# Design review: a minibinder against a Botryosphaeriales Apple domain-containing protein

The starting design is a 75-residue, three-helix minibinder that lays its second helix across an Apple domain-containing protein from Botryosphaeriales. Every structure and binding outcome here comes from computation, not experiment.

Target: MRASTITSLFAAASATLASPITPRAGGPSYKPITPPCTIAYPLGASPTNATAAYAPSASLTAAHKIYSWDRPLSDESYLNSTTLWSNCIEQCNGLDRCVSAFLAYNVPGESHYGGPAGNPSIGCRMYDVVVGEADFVRVANGTYERAVAGVIGGEGCVN

Starting design: HHHPHEPVPPEEARRLLERLERLLEQVRRLGDPGLEQYVENEIFEFQQTGQHFADAFRRLQREFEGLREYVRRLQ

Folding the sequences together gives this model.
Amino acid sequence: MRASTITSLFAAASATLASPITPRAGGPSYKPITPPCTIAYPLGASPTNATAAYAPSASLTAAHKIYSWDRPLSDESYLNSTTLWSNCIEQCNGLDRCVSAFLAYNVPGESHYGGPAGNPSIGCRMYDVVVGEADFVRVANGTYERAVAGVIGGEGCVN
Amino acid sequence: HHHPHEPVPPEEARRLLERLERLLEQVRRLGDPGLEQYVENEIFEFQQTGQHFADAFRRLQREFEGLREYVRRLQ
């Protein structure tokens, strides 16, 4: 749940129209990153100024990816890059062992529980290690576009 | 009207959420943390876009049907 916008679980309806509908159970933990925690951007770009294409290295993915999701590219019709990045990095911040995350556009989607892989997606990838630029491969434009990597940390940060 | 931001009828939205929540209960009994996290993310996507925008809602319905079938095949 995004902490700033998602309300409590509800068990009962009121006399008024219920909009928006708040889930009674479930939803991943989305934990805002607040001081003293900060986000470092080892690829040099934040979600508002990212222009370069980077793919996670095969070794980073194989050894350290602990979670991922893929959203359709059409979600940019509803959500801006800051919100999509917040969804990614705050979900990481809500997961035990997650210390870094990566978001990029036009990523080949992963197969998820019976669904096909390969659809161009907004991809979020989450890791249990601090990542640096060496953990990513600069790629040709057309995939993994506008790549952002973030590392949650800083003096005094306890996640 | 086929506008991307067209609202979703509240009763349709409520029915989909109920189905997702029931699926999450089933998945939690399976003891697969990755699958559980995936269904929880589907509920987040419902909250964020699926209940509000017709195109997002229809996509989420299709994904739910595939996910339900996947879970059914596990037991």
């Amino acid at each position: 749940m995004r902490a700033s916008t998602i309300t409590s679980l509800f068990a009962a309806a009121s006399a008024t129209l219920a909009s928006p509908i708040t889930p009674r159970a479930g939803g991943p933990s989305y934990k805002p990153i607040t001081p003293p925690c900060t986000i470092a951007y080892p690829l040099g770009a934040s979600p508002t100024n990212a222009t370069a294409a980077y793919a996670p290295s095969a070794s980073l993915t194989a050894a350290h990816k602990i979670y991922s999701w893929d959203r359709p590219l059409s979600d940019e019709s509803y959500l801006n890059s800051t919100t999509l990045w917040s969804n990614c990095i705050e979900q990481c911040n809500g997961l035990d062992r997650c210390v870094s995350a990566f978001l990029a556009y036009n990523v080949p989607g992963e197969s998820h529980y019976g669904g096909p892989a390969g659809n161009p997606s907004i991809g979020c990838r989450m890791y249990d290690v601090v990542v640096g630029e060496a953990d990513f491969v600069r790629v040709a434009n057309g995939t993994y576009e506008r790549a952002v990597a973030g590392v949650i940390g800083g003096e005094g940060c306890v996640n | 009207h086929h506008h991307p931001h067209e609202p979703v009828p509240p009763e349709e939205a409520r029915r989909l959420l109920e189905r997702l929540e029931r699926l999450l209960e089933q998945v939690r009994r399976l003891g697969d943390p990755g699958l559980e996290q995936y269904v929880e993310n589907e509920i987040f996507e419902f909250q964020q876009t699926g209940q509000h925008f017709a195109d997002a809602f229809r996509r989420l319905q299709r994904e739910f049907e595939g996910l339900r079938e996947y879970v059914r095949r596990l037991q």

At one end of helix 2, binder L35 and Y38 meet target Y113. Further along, binder F44 rests on target P28, and binder Q48 hydrogen-bonds to target R71 and N87. Helix 1 flanks target P23 to A25, while helix 3 reaches from target Y78 to G114. Mutations always refer to the binder, and each mutant is built on and compared with the baseline, the best design so far.

## Y38E and Y70E

Binder Y38 lies against target H112 and Y113, its backbone hydrogen-bonded to target Y67, while binder Y70 covers target Y113 and G114. Changing both to glutamate seems to hurt predicted binding severely. No reliable pose emerges, perhaps because carboxylates are poor substitutes for rings against this aromatic loop.

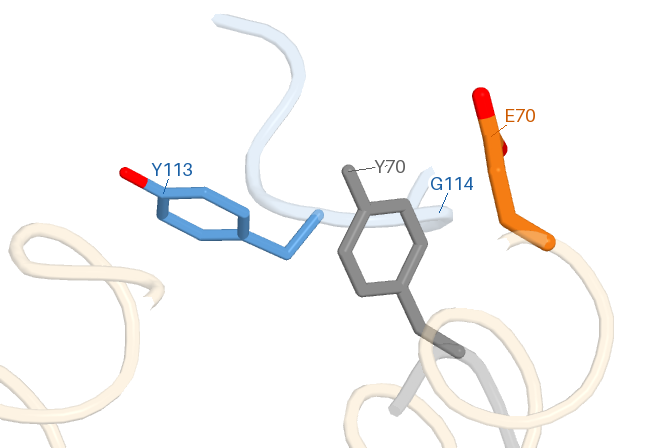
Y70E overlaid on the baseline pose, with the old side chain gray, the new one orange, and target Y113 and G114 blue. These views use one predicted model apiece and draw its polar contacts as dashes; a bond that most other predictions lack is treated as absent in the text.

## Q51V

Binder Q51 touches target P20 and I21 and hydrogen-bonds to the latter's backbone. The predicted effect of Q51V on binding is about null, so the baseline stands. Valine makes no lasting contact and the pose shifts. A new hydrogen bond from binder E40 to the target G27 backbone may offset the losses.

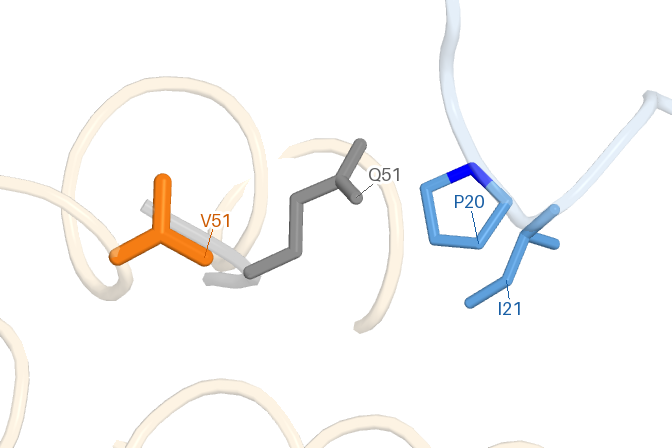
Q51V beside target P20 and I21.

## H5Q and Q48V

Binder H5 contacts target S77 and Y78, while binder Q48 supplements its hydrogen bonds by leaning on target L79. Modelled binding under H5Q and Q48V is greatly impaired, with no dependable placement. Valine cannot make glutamine's side-chain hydrogen bonds, a plausible cause, though H5Q may contribute.

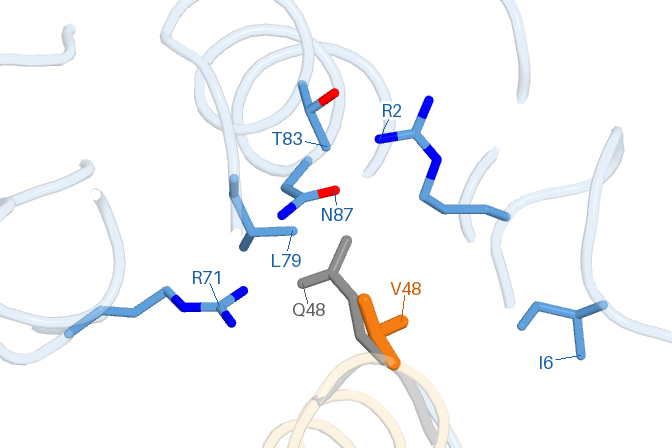
Q48V overlaid on the baseline pose near target R71, L79 and N87.

## R14S and F46N

Consider R14S and F46N, where the arginine grazes target I21 and the phenylalanine sits against it. Relative to the baseline, predicted affinity is lowered. The pose is uncertain, but a small polar asparagine probably covers the hydrophobic isoleucine less well than a ring does.

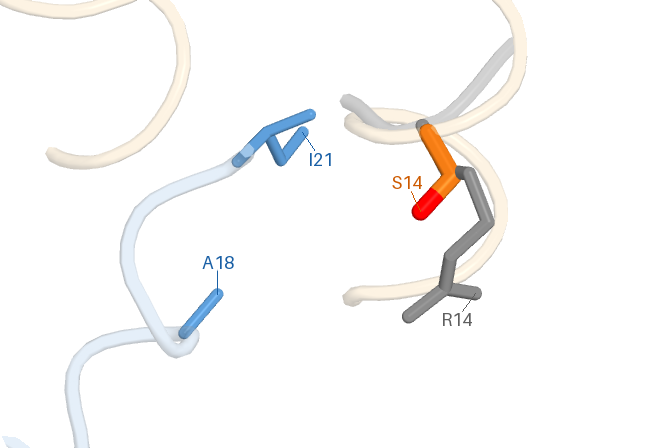
R14S near target A18 and I21.

## P10N and I43D

Binder P10 only brushes target I21, whereas binder I43 rests on target P23. Computationally, the mutant carrying P10N and I43D binds far less favorably than the baseline and has no trustworthy pose. Burying aspartate against proline is probably costly, although the two mutations are not separated.

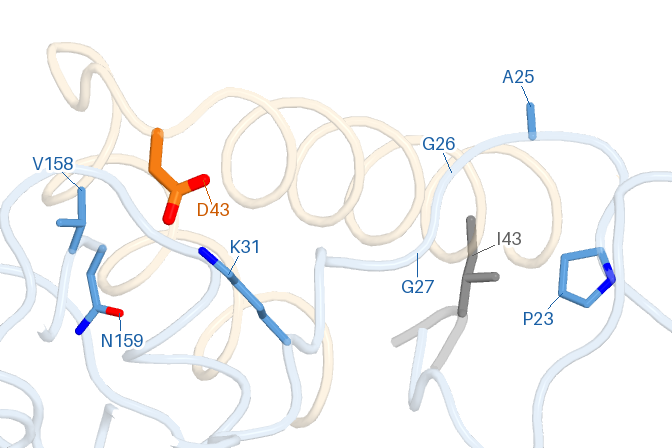
I43D overlaid on the baseline pose near target P23, A25, G26 and G27.

## G66I

Binder G66, in helix 3, has no consistent target contact. The G66I change seems to help predicted binding, and it enters the baseline. Isoleucine reaches target G114; elsewhere, binder E21 gains packing against target P23 and binder H5 loses it against target Y78. The added side chain likely fills space over the target's glycine, and replacing a helical glycine may also steady the binder.

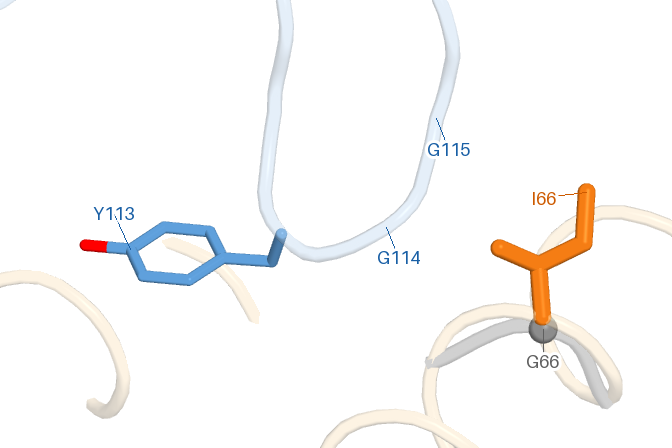
G66I beside target Y113, G114 and G115.

## L17Q and L24F

In helix 1, binder L17 contacts target P23, and binder L24 skims target A25 and G26. The computed effect of L17Q with L24F is roughly neutral, and neither is kept. In a shifted pose, glutamine loses its hold while phenylalanine settles onto target A25 and G26, so loss and gain may cancel.

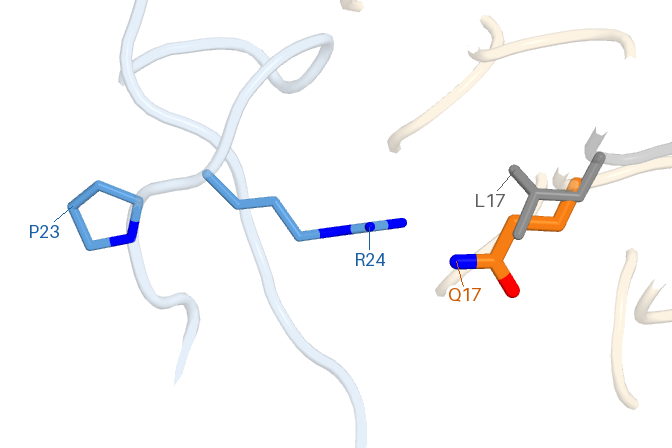
L17Q near target P23 and R24.

## Q48Y and F53K

Binder Q48 links target R71 and N87, and binder F53, in the loop after helix 2, meets target Y78. Predicted binding under Q48Y and F53K is sharply impaired, leaving no credible pose. Tyrosine may not fit the glutamine's site, and lysine gives up an aromatic pairing; either could be responsible.

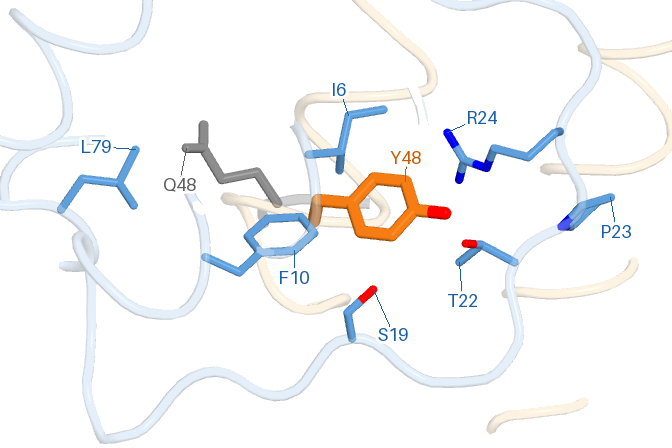
Q48Y overlaid on the baseline pose, with target residues including T22, P23 and L79.

## Q51I and A56E

Consider Q51I and A56E, at positions touching target P20 and Y78 respectively. Expected affinity falls far below the baseline's. The binder shifts, isoleucine finds no stable partner, glutamate hydrogen-bonds to target S74, and helix 1 loses packing against target P23. Since Q51V is tolerated, suspicion leans toward A56E, but it is not tested alone.

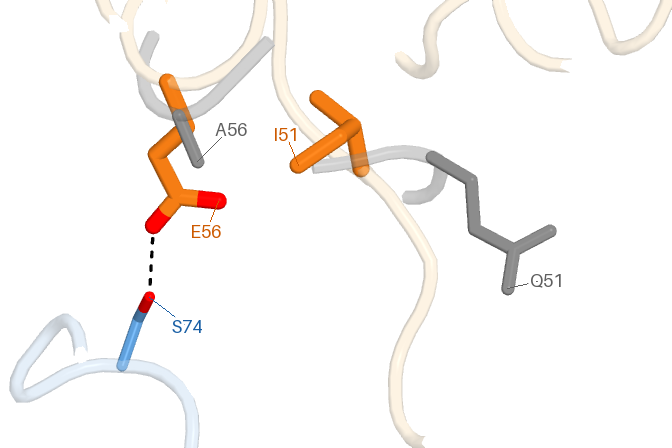
A56E and Q51I with target S74, the old binder superimposed on the new pose.

## E40R and F53Y

Binder E40 lies over target G27 and P28, and binder F53 against target Y78. Computationally, the mutant with E40R and F53Y binds more favorably than the baseline and replaces it. Both positions keep their packing, arginine adds hydrogen bonding to the target G27 backbone, and binder I43 picks up target G26. Arginine's hydrogen-bond donors may suit this loop's carbonyls, though the tyrosine could share the credit.

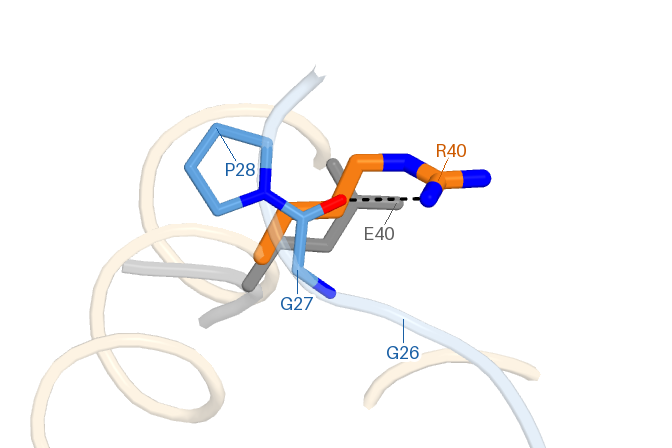
E40R beside target G26, G27 and P28.

## E45Q and T49I

Binder E45 leans on target R71, and binder T49 on target Y78 and L79. Together, E45Q and T49I seem to help predicted binding, and both are carried forward. Their partners are unchanged, some contacts elsewhere disappear, and binder R59 approaches the like-charged target R71, so the contacts alone do not explain the gain. Isoleucine may simply match its hydrophobic neighbors better than threonine.

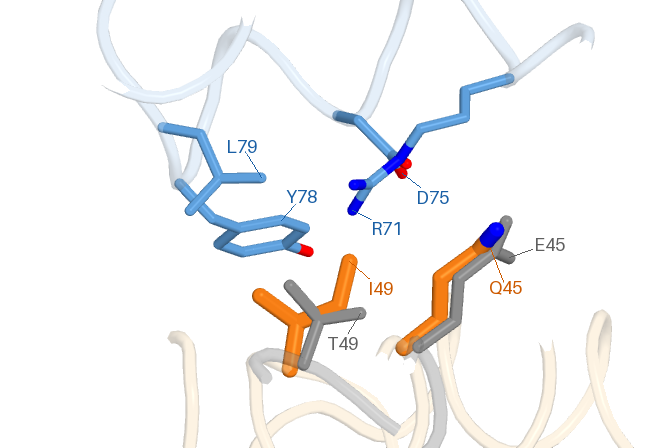
T49I and E45Q among target R71, D75, Y78 and L79.

## L24M and Y53L

Binder L24 scarcely reaches target A25, while binder Y53 rests against target Y78. The predicted effect of L24M with Y53L is strongly unfavorable, and the pose is unresolved. As with F53K, losing the ring at binder position 53 is a reasonable but unisolated explanation.

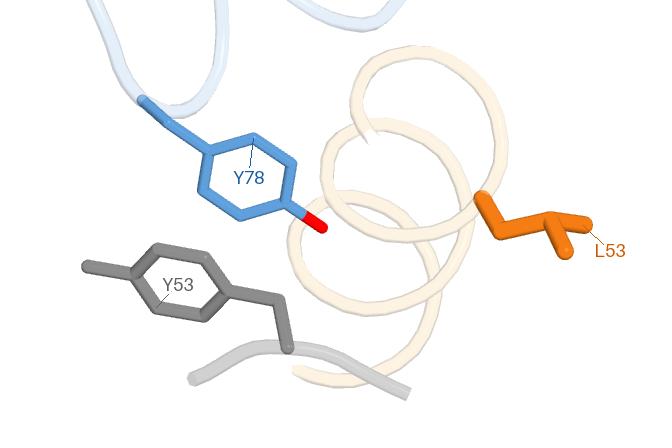
Y53L overlaid on the baseline pose beside target Y78.

## R14E and E25D

Binder R14 lightly touches target I21, and binder E25 has no regular partner. Modelled binding under R14E and E25D is badly impaired. The new glutamate forms a salt bridge with target R24, but the pose moves and binder E21 loses its hydrogen bonds to the backbone of target R24 and A25. The new charge pair may pull helix 1 out of register.

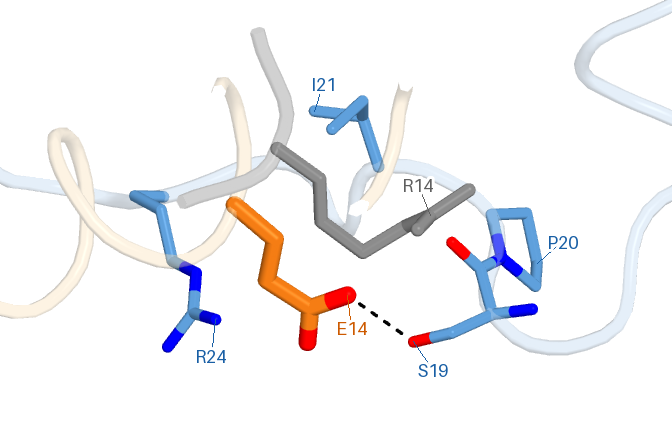
R14E with target S19, P20, I21 and R24.

## Q45W and L67V

Consider Q45W and L67V, where the glutamine contacts target R71 and the leucine just reaches target Y113. Predicted affinity is neither clearly raised nor lowered, and the baseline stays. Tryptophan spreads over target W69, R71 and L79 in a shifted pose, while valine remains marginal. Binder Q48 loses its hold on target R71 and L79, possibly cancelling the benefit.

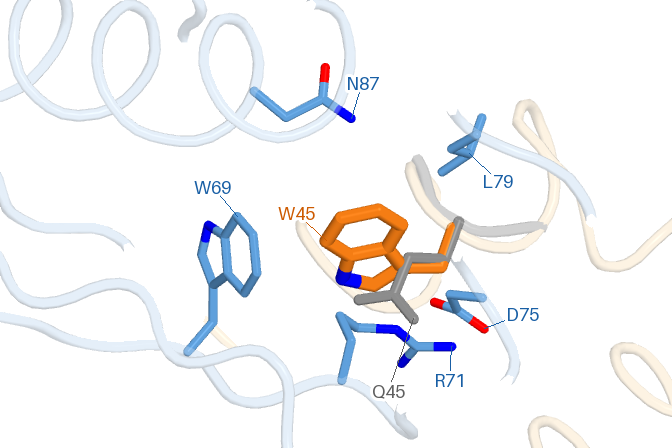
Q45W among target W69, R71, D75, L79 and N87.

## Y38L and F44I

Binder Y38 packs against target H112 and Y113, and binder F44 against target P28 and N87. Computationally, the Y38L and F44I mutant binds much less favorably than the baseline. Leucine keeps target Y113 but loses H112; isoleucine keeps target P28 but trades N87 for Y30. Binder G34 also loses its backbone hydrogen bond to target Y113. Hydrophobicity alone apparently cannot replace a ring at one or both positions.

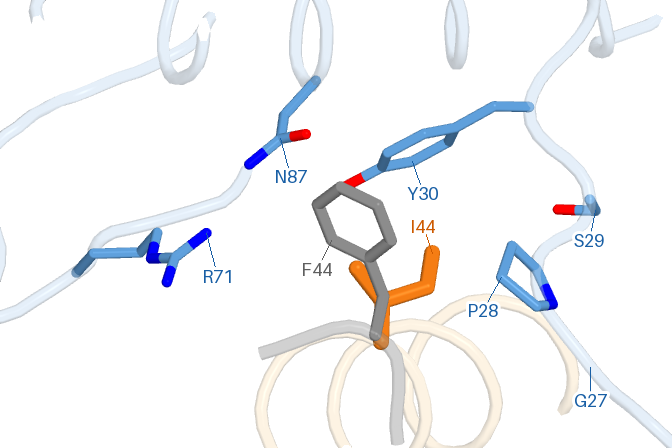
F44I near target P28, Y30 and N87.

## Q48H and I66V

Binder Q48 engages target R71, L79 and N87, and binder I66 covers target G114. The change to Q48H and I66V seems to hurt predicted binding greatly. Valine still reaches target G114, whereas histidine holds no persistent contact, making position 48 the likelier cause.

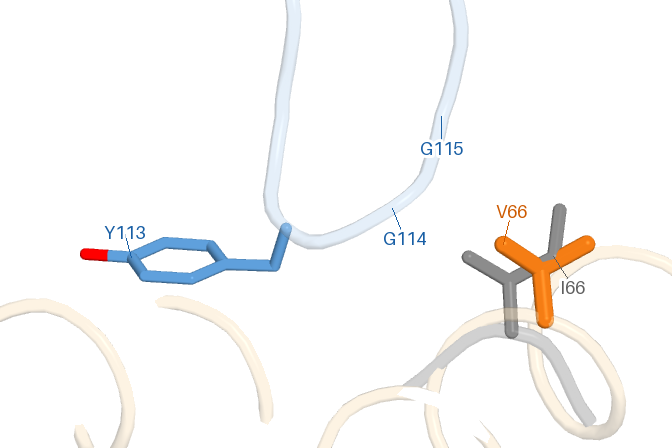
I66V beside target Y113, G114 and G115.

## The resulting design and what the target wants

The best design carries E40R, E45Q, T49I, F53Y and G66I. It is predicted to bind far better than the start, through a confidently modelled interface.

Final design: HHHPHEPVPPEEARRLLERLERLLEQVRRLGDPGLEQYVRNEIFQFQQIGQHYADAFRRLQREFEILREYVRRLQ

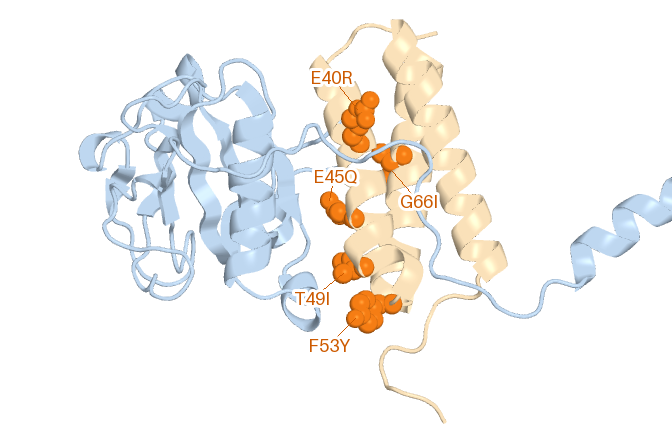
The final complex, with the target pale blue, the binder pale orange and the mutated side chains as orange spheres.

The predictions favor an interface carried by helix 2, with aromatic rings at binder positions 38 and 44 facing target Y113 and P28, and glutamine at 48 linking target R71 and N87. They also favor hydrophobic side chains at binder positions 43, 46 and 49, against target P23, I21 and the Y78–L79 patch respectively, along with arginine at binder position 40 and glutamine at 45. Beyond that helix, they favor binder rings at 53 and 70, glutamate at 21 and isoleucine at 66. Only G66I is an isolated gain; the other preferences are inferred from contacts and paired mutations.

Binder position 51 tolerates valine, and positions 17, 24, 45 and 67 each accept a substitution within a neutral pair. The predictions argue against replacing binder Q48, removing the interface rings, or putting acidic residues on nonpolar contacts. They also discourage gaining a new salt bridge or hydrogen bond at the expense of the established pose.